A glutamate on a helix of the target, a DUF2793 domain-containing protein from Oxalobacteraceae, sits where the light-chain loops of the starting antibody Fv converge. The heavy-chain loops reach farther along that helix and onto the target's N-terminal loop. All structures and outcomes here are computed predictions, not measurements.

Target sequence: MRTPNNGSMAYAPGDPPADPAQLQRYLREELAKVSAVLSLIGAGHLDKQHAPPAKPRDGDIRYADGAQWNPGGGAGVYYYNGAIWTKL

Starting Fv: VH: QVQLQQSGPRLVRPSQTLSLTCAISGDSVNNLLNAWSWIRQSPSRGLEWLGRTQKLPNPKNYYAVSVKSRITVNPDTSRNQFTLQLNSVTPEDTALYYCARIPLFGPGSGAFDYWGQGTLVTVSS VL: QSALTQPASVSGSPGQSITISCTGTSSDVEGFYDVSWYQQHPDKAPKVLLYDVSKRASGVSSRFSGSKSGNTASLTISGLQAEDQADYHCSSFSFFGPDVFGGGTKLTVL

Folding the sequences together gives this model.
Amino acid sequence: MRTPNNGSMAYAPGDPPADPAQLQRYLREELAKVSAVLSLIGAGHLDKQHAPPAKPRDGDIRYADGAQWNPGGGAGVYYYNGAIWTKL
Amino acid sequence: QVQLQQSGPRLVRPSQTLSLTCAISGDSVNNLLNAWSWIRQSPSRGLEWLGRTQKLPNPKNYYAVSVKSRITVNPDTSRNQFTLQLNSVTPEDTALYYCARIPLFGPGSGAFDYWGQGTLVTVSS
Amino acid sequence: QSALTQPASVSGSPGQSITISCTGTSSDVEGFYDVSWYQQHPDKAPKVLLYDVSKRASGVSSRFSGSKSGNTASLTISGLQAEDQADYHCSSFSFFGPDVFGGGTKLTVL
């Protein structure tokens, strides 16, 4: 059943329109979205995760919700050292 | 999990201000990744977007042209809710009012993914 | 009048496919490219079916599909079932507002 989505900065632009007359509006909208996501990245934002990544890599950093995904220290920021998640 | 619970009066007199409240559970009104909207529905006009409060790229409210001179949408952090104020109402403002969430990115982005239960507001003397 | 035009009604028999259109009236006013679709049963709030033209919301059957060509978006319901009888709405999202809705389409399953 559906997991609640409290939001994500995962951004993928929609396909550009085939009609050139629509490109100016498309660019205005998508560049604004890119700008918003870049401001979140610049502020160090981490999306709250409700599950561990399927294939974690050494050095990954994630914000765990502490409920649906609890690496052991409750809600908070964790890094993956290649074997375990350690709370920062 | 995310739930939107509406409250407010069902009868408002013409020229008065219609005030509705949408309480949020399972999310925060201050969540930068979501925007919070008011929509109304009537047999003659169908669904009509009224406005939303949005934090990104910077905090700003957006309003439909049809109501922008009379409408205010306000987030309330302390109560985790947002409100609609519609001034100088007429019988044409009689409608079923909904609040709804819009995720700005990711799954469901750009769509109203959670809706309140609806509040039927009648404007008459 | 709504900024997006939908047929007032459509009908189909169980097992058939039907398509509901949503047409923008002007590209320089409405920003018609980020389209969502909603199903609304009587006395219920709308429920999102599709977003970003063709992406299904969580838990929505693959019988619902979407497409867009020029200023017209389409919702297709395949394998029509009795519970599909409802009102269907389209919307177009703008990151800087305004958002707009279509006038709605009543689907009757015969």

Numbering is sequential along each chain and follows no antibody scheme. Each design is built on the best one so far, called the reference.

## Design 1: heavy-chain 114

Tryptophan goes in place of heavy-chain Tyr114, a CDR-H3 residue that grazes target Arg2 and Pro4. The predicted interface is about as good as the reference's, so tyrosine stays. The larger ring finds no lasting contact, which suggests this edge has little use for extra bulk.

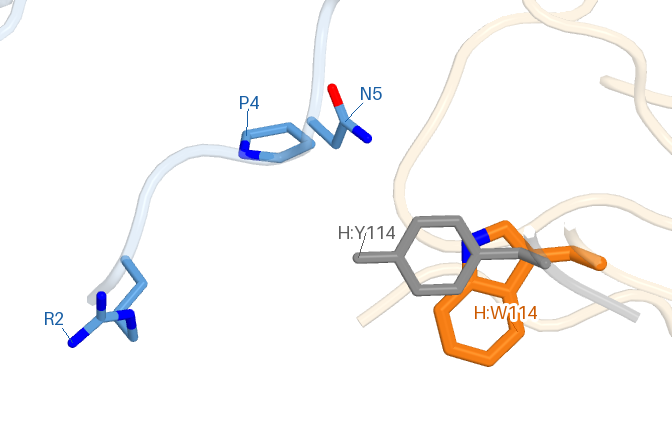
Tryptophan (orange) in place of heavy-chain Tyr114 (gray), with target Arg2, Pro4 and Asn5 (blue). Each close-up shows one of several predicted models, with close polar atoms joined by dashes; the description keeps to bonds found in a majority of the models.

## Design 2: heavy-chain 57, light-chain 31

This design has lysine in place of heavy-chain Pro57 (CDR-H2) and glutamate in place of light-chain Gly31 (CDR-L1). The originals only brush target Ala36 and Arg25, respectively. Judged against the reference, the pair leaves predicted binding essentially unchanged and is not kept. The lysine hydrogen-bonds to target Ser35, and the glutamate forms a salt bridge with Arg25. Such polar contacts may only just repay the cost of shedding water.

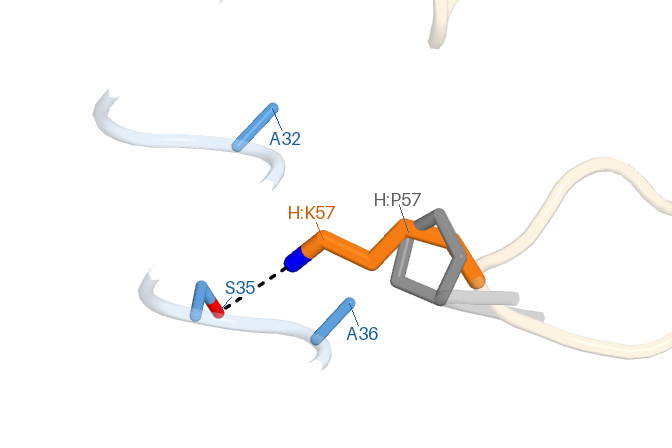
Lysine in place of heavy-chain Pro57, with target Ala32, Ser35 and Ala36.

## Design 3: light-chain 31

Glutamate in place of light-chain Gly31, beside target Arg25, now comes alone. The prediction places it level with the reference, and glycine stays. This time the glutamate merely skims Arg25, so that salt bridge looks unreliable.

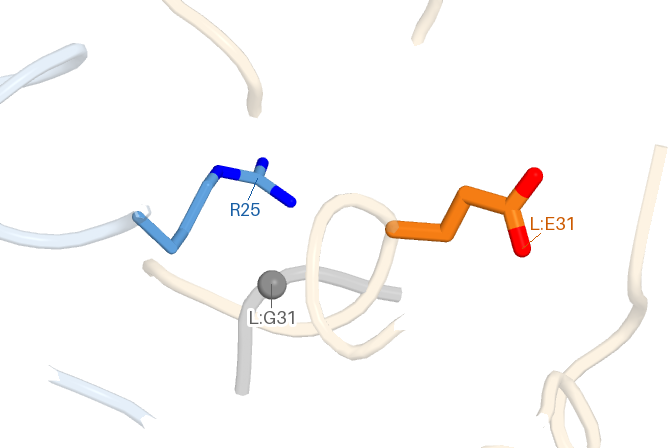
Glutamate in place of light-chain Gly31, with target Arg25.

## Design 4: light-chain 96

Leucine goes in place of light-chain Phe96, a CDR-L3 residue resting on target Ala32. The modelled interface is better, and this becomes the reference. Leucine lies against target Arg28, Glu29 and Ala32, and its backbone hydrogen-bonds to Glu29, the glutamate where the loops meet. A smaller, branched side chain probably fits this helix face more closely than a rigid ring.

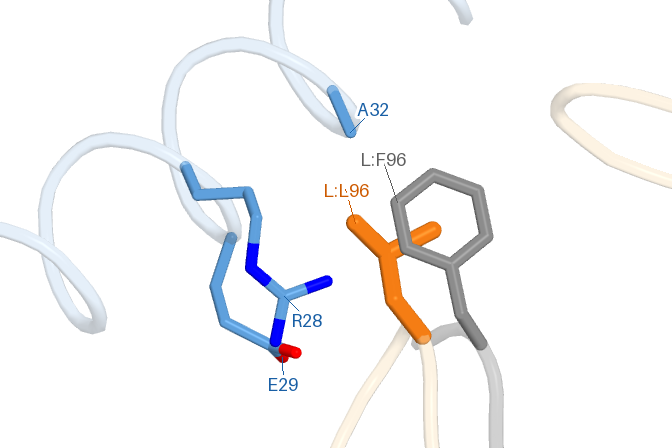
Leucine in place of light-chain Phe96, with target Arg28, Glu29 and Ala32.

## Design 5: light-chain 96 and 97

Phenylalanine returns in place of light-chain Leu96, with threonine in place of light-chain Gly97. The leucine covers target Arg28, Glu29 and Ala32, while the glycine just reaches Glu29. Against the reference, predicted binding is greatly diminished, and both replacements are dropped. The ring lacks leucine's Ala32 contact and backbone bond, and threonine holds on to nothing. Losing glycine's flexibility may add strain.

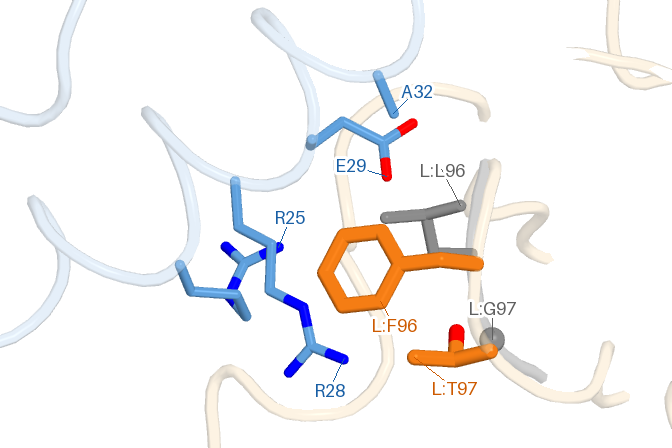
Phenylalanine and threonine in place of light-chain Leu96 and Gly97, with target Arg25, Arg28, Glu29 and Ala32.

## Design 6: light-chain 95 and 97

Glutamate goes in place of light-chain Phe95, and asparagine in place of light-chain Gly97. Phe95 leans on target Ala32 and Lys33 and bonds through its backbone to Glu29, which the glycine grazes. The prediction puts this design far below the reference, which stands. The binding geometry is too uncertain to assign contacts. Trading a hydrophobic ring for an acid near Glu29 is a plausible cause, though asparagine may contribute.

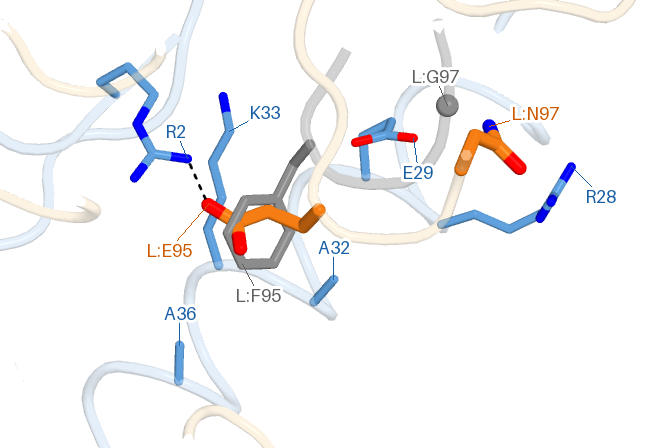
Glutamate and asparagine in place of light-chain Phe95 and Gly97, with target residues including Glu29, Ala32 and Lys33.

## Design 7: heavy-chain 106

Leucine goes in place of heavy-chain Gly106 (CDR-H3), which pairs backbone to backbone with target Ala10. The computed interface roughly equals the reference's, so glycine stays. Leucine keeps that bond, adds one to target Ser8 and covers Ala10, Tyr11 and Ala12. The contacts do not explain why no gain follows.

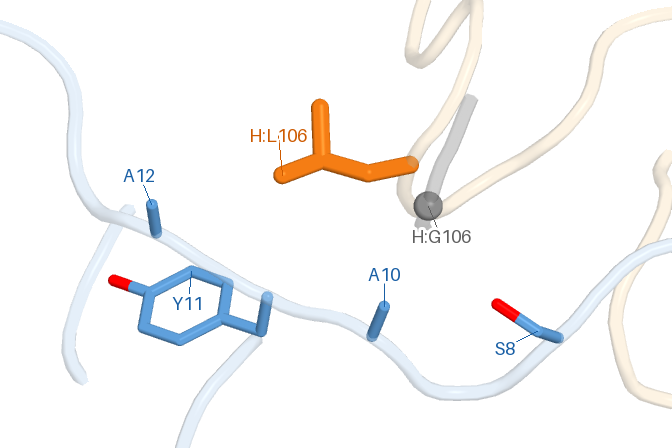
Leucine in place of heavy-chain Gly106, with target Ser8, Ala10, Tyr11 and Ala12.

## Design 8: heavy-chain 60

Glutamine goes in place of heavy-chain Lys60, a CDR-H2 residue with no stable target partner. Relative to the reference, it makes no real difference to expected binding and is not kept. Glutamine also stays clear of the target, probably too far away to matter.

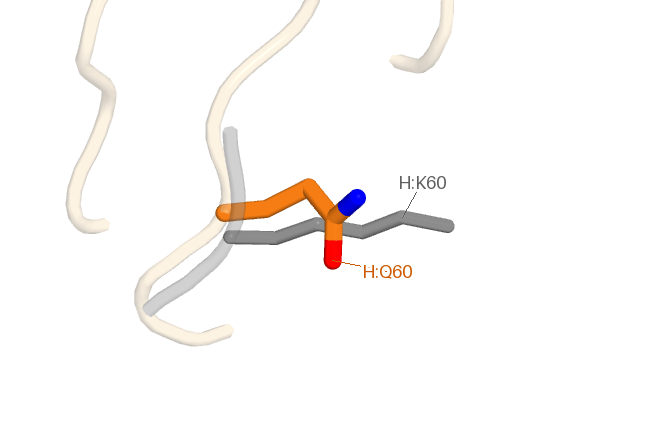
Glutamine in place of heavy-chain Lys60, with no target residue near enough to draw.

## Design 9: light-chain 31 and 96

Aspartate in place of light-chain Gly31 accompanies phenylalanine in place of light-chain Leu96. The glycine brushes target Arg25, and the leucine spans Arg28, Glu29 and Ala32. The prediction ranks the pair below the reference, and neither is kept. Aspartate hardly engages Arg25, while phenylalanine again gives up Ala32 and the backbone bond to Glu29. Given design 4, the ring is the likelier cause.

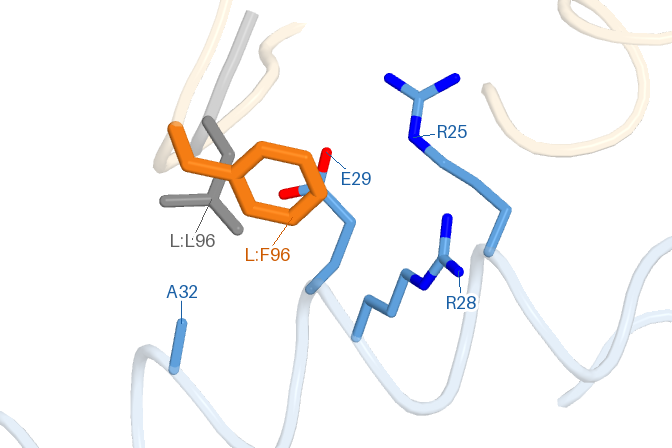
Phenylalanine in place of light-chain Leu96, with target Arg25, Arg28, Glu29 and Ala32.

## Design 10: heavy-chain 33, light-chain 34

Serine goes in place of heavy-chain Leu33 (CDR-H1), and phenylalanine in place of light-chain Asp34 (CDR-L1). The leucine lies along target Gly7, Ser8 and Met9, and the aspartate makes only glancing contact with Lys33 in the reference. The predicted interface is better, so both replacements carry forward.

The Fv shifts on the target. Serine keeps Met9 and hydrogen-bonds to target Asp47, while its loop neighbors gain bonds to target His50 and the Lys48 backbone. Phenylalanine settles against target Gly14, Glu30 and Lys33. A small hydroxyl suits a carboxylate, and a ring can use the aliphatic stems of charged residues, so either replacement or both could be responsible.

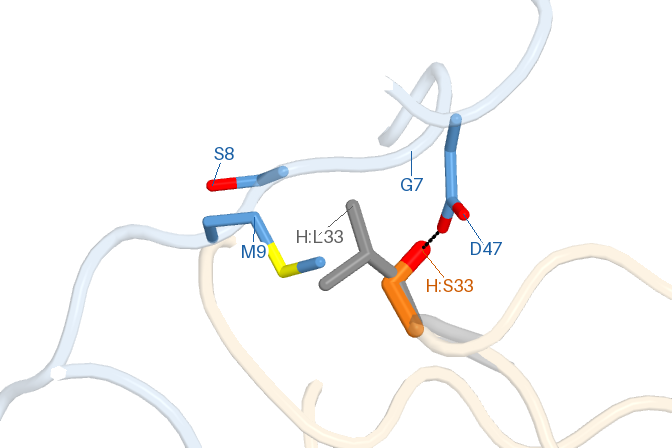
Serine in place of heavy-chain Leu33, with the old binder laid onto the new pose beside target Gly7, Ser8, Met9 and Asp47.

## Design 11: heavy-chain 107

Isoleucine goes in place of heavy-chain Pro107 (CDR-H3), which sits against target Asn5 and bonds to it through the backbone. Judged against the reference, predicted binding falls sharply, so proline stays. Isoleucine touches target Thr3 instead, and heavy-chain Arg101 also loses its bond to Asn5. Proline's rigidity probably holds the loop in shape around that asparagine.

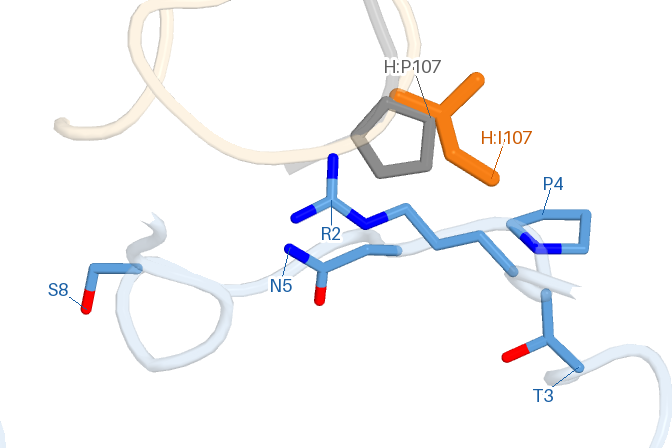
Isoleucine in place of heavy-chain Pro107, with target Arg2, Thr3, Pro4, Asn5 and Ser8.

## Design 12: heavy-chain 26 and 105

This design has alanine in place of heavy-chain Gly26 (CDR-H1) and arginine in place of heavy-chain Phe105 (CDR-H3). The glycine skims target His50 and Gln68, while the ring nestles among Met9, Lys33 and Val37. The prediction places the pair far below the reference, and it is dropped. In a shifted pose, arginine bonds to target Ser8 and His45 and forms a salt bridge with Asp47, while alanine has no lasting partner. The new bonds probably cannot make up for the vacated hydrophobic patch, although alanine may share the blame.

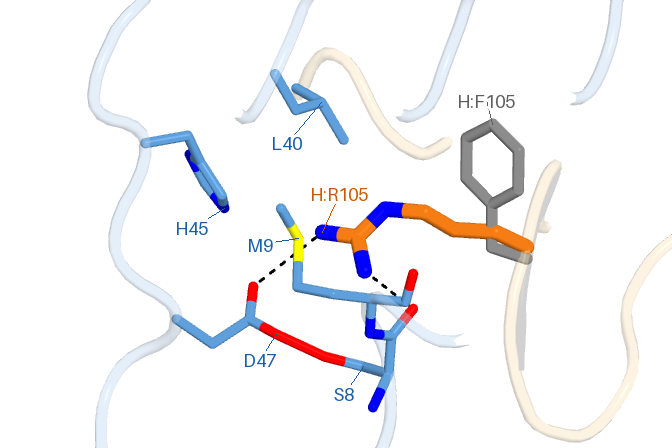
Arginine in place of heavy-chain Phe105, with the old binder laid onto the new pose beside target Ser8, Met9, Leu40, His45 and Asp47.

## Design 13: light-chain 34

Alanine goes in place of light-chain Phe34, which contacts target Gly14, Glu30 and Lys33. The modelled interface is far worse than the reference's, so phenylalanine stays. Alanine keeps none of those contacts, and heavy-chain contacts with target Asp47, Lys48 and His50 are lost too. The ring's bulk seems to steady the wider interface.

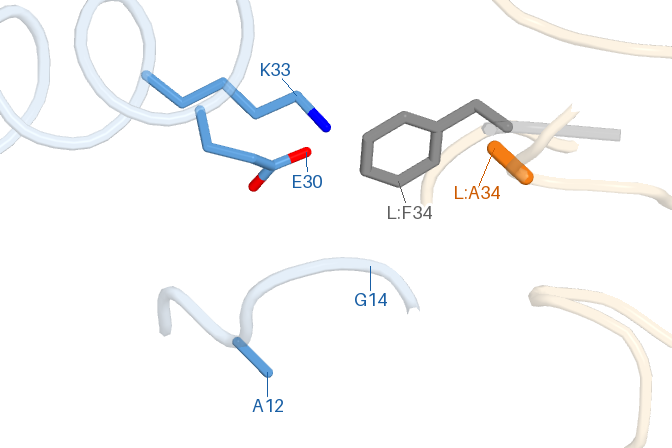
Alanine in place of light-chain Phe34, with target Ala12, Gly14, Glu30 and Lys33.

## Design 14: heavy-chain 27, light-chain 52

Glutamate goes in place of both heavy-chain Asp27 (CDR-H1) and light-chain Asp52 (CDR-L2). The first lightly touches target His50, and the second Pro13, Gly14 and Asp15. Compared with the reference, expected binding is much weaker, and both aspartates stay. Neither glutamate holds a contact, the pose moves, and CDR-H1 loses bonds to target Asp47, Lys48 and His50. The longer acids may fit poorly, but the contacts do not show which matters.

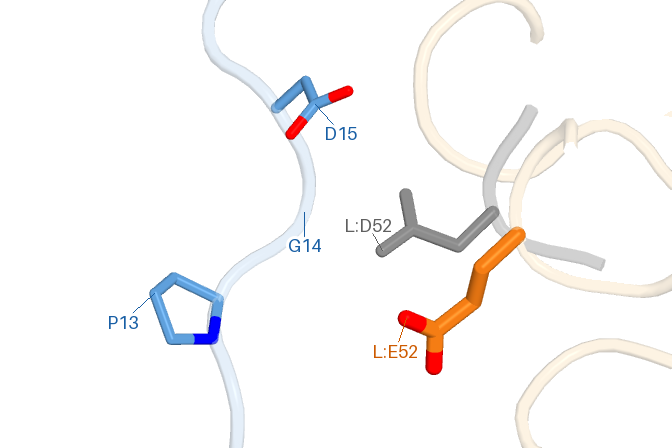
Glutamate in place of light-chain Asp52, with target Pro13, Gly14 and Asp15.

## Design 15: heavy-chain 32, light-chain 32

Valine goes in place of heavy-chain Leu32 (CDR-H1), and tyrosine in place of light-chain Phe32 (CDR-L1). The leucine rests on target Leu40 and His45 with a backbone bond to Asp47, while the phenylalanine has no regular partner. The prediction places this design above the reference, and both replacements are kept.

Valine retains leucine's contacts, and tyrosine only grazes target Gln22. Elsewhere, heavy-chain Phe105 regains target Tyr11, and target Asp15 gains packing from light-chain Val53 and a salt bridge with light-chain Lys68. The benefit may come from subtle reseating and cannot be assigned to either replacement alone.

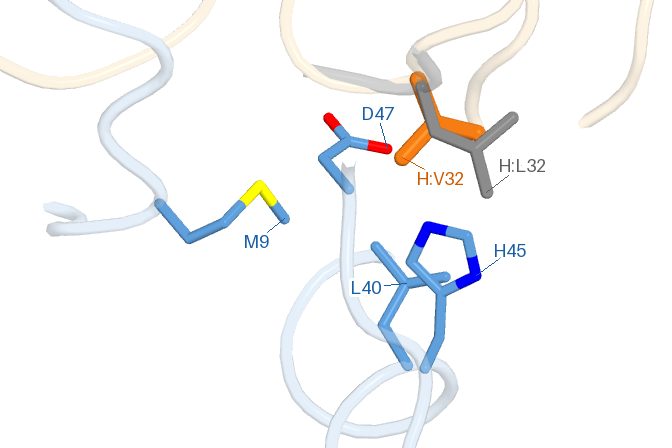
Valine in place of heavy-chain Leu32, with target Met9, Leu40, His45 and Asp47.

## What the predictions favor

Design 15 is the best overall, predicted to be far better than the start, with moderate confidence in its modelled interface. It carries heavy-chain Val32 and Ser33 and light-chain Tyr32, Phe34 and Leu96.

Final Fv: VH: QVQLQQSGPRLVRPSQTLSLTCAISGDSVNNVSNAWSWIRQSPSRGLEWLGRTQKLPNPKNYYAVSVKSRITVNPDTSRNQFTLQLNSVTPEDTALYYCARIPLFGPGSGAFDYWGQGTLVTVSS VL: QSALTQPASVSGSPGQSITISCTGTSSDVEGYYFVSWYQQHPDKAPKVLLYDVSKRASGVSSRFSGSKSGNTASLTISGLQAEDQADYHCSSFSFLGPDVFGGGTKLTVL

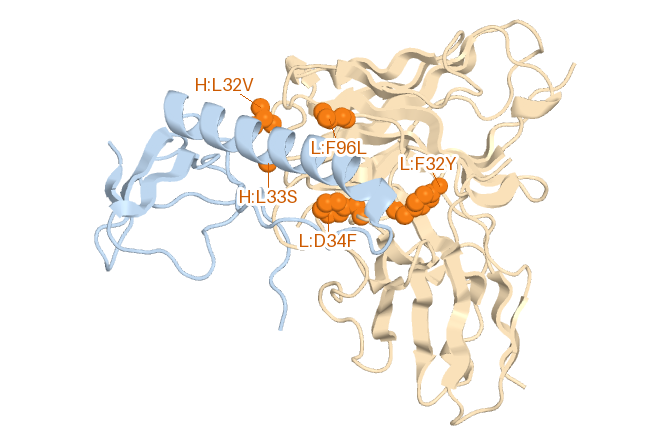
The final complex, with the target pale blue, the binder pale orange and side chains that differ from the start as orange spheres.

Along the target helix, the predictions favor fitted hydrophobic side chains: leucine over phenylalanine at light-chain 96 and, on less direct evidence, phenylalanine at light-chain 95 and heavy-chain 105. Target Glu29 takes hydrogen bonds from light-chain Tyr33, Ser94 and the CDR-L3 backbone.

At the target's loops, they favor a bulky ring at light-chain 34 beside Gly14 and proline at heavy-chain 107 beside Asn5. Paired replacements also support a compact hydrophobe at heavy-chain 32 against Leu40 and His45, and a small hydrogen-bond donor at heavy-chain 33 facing Asp47.

They disfavor shrinking light-chain Phe34 to alanine or exchanging heavy-chain Pro107 for isoleucine. Designs that put a charge at light-chain 95 or heavy-chain 105, replace light-chain Gly97, or lengthen heavy-chain Asp27 and light-chain Asp52 also fare poorly, though each involves paired replacements. Extra polar contacts at heavy-chain 57 and light-chain 31 bring no predicted gain.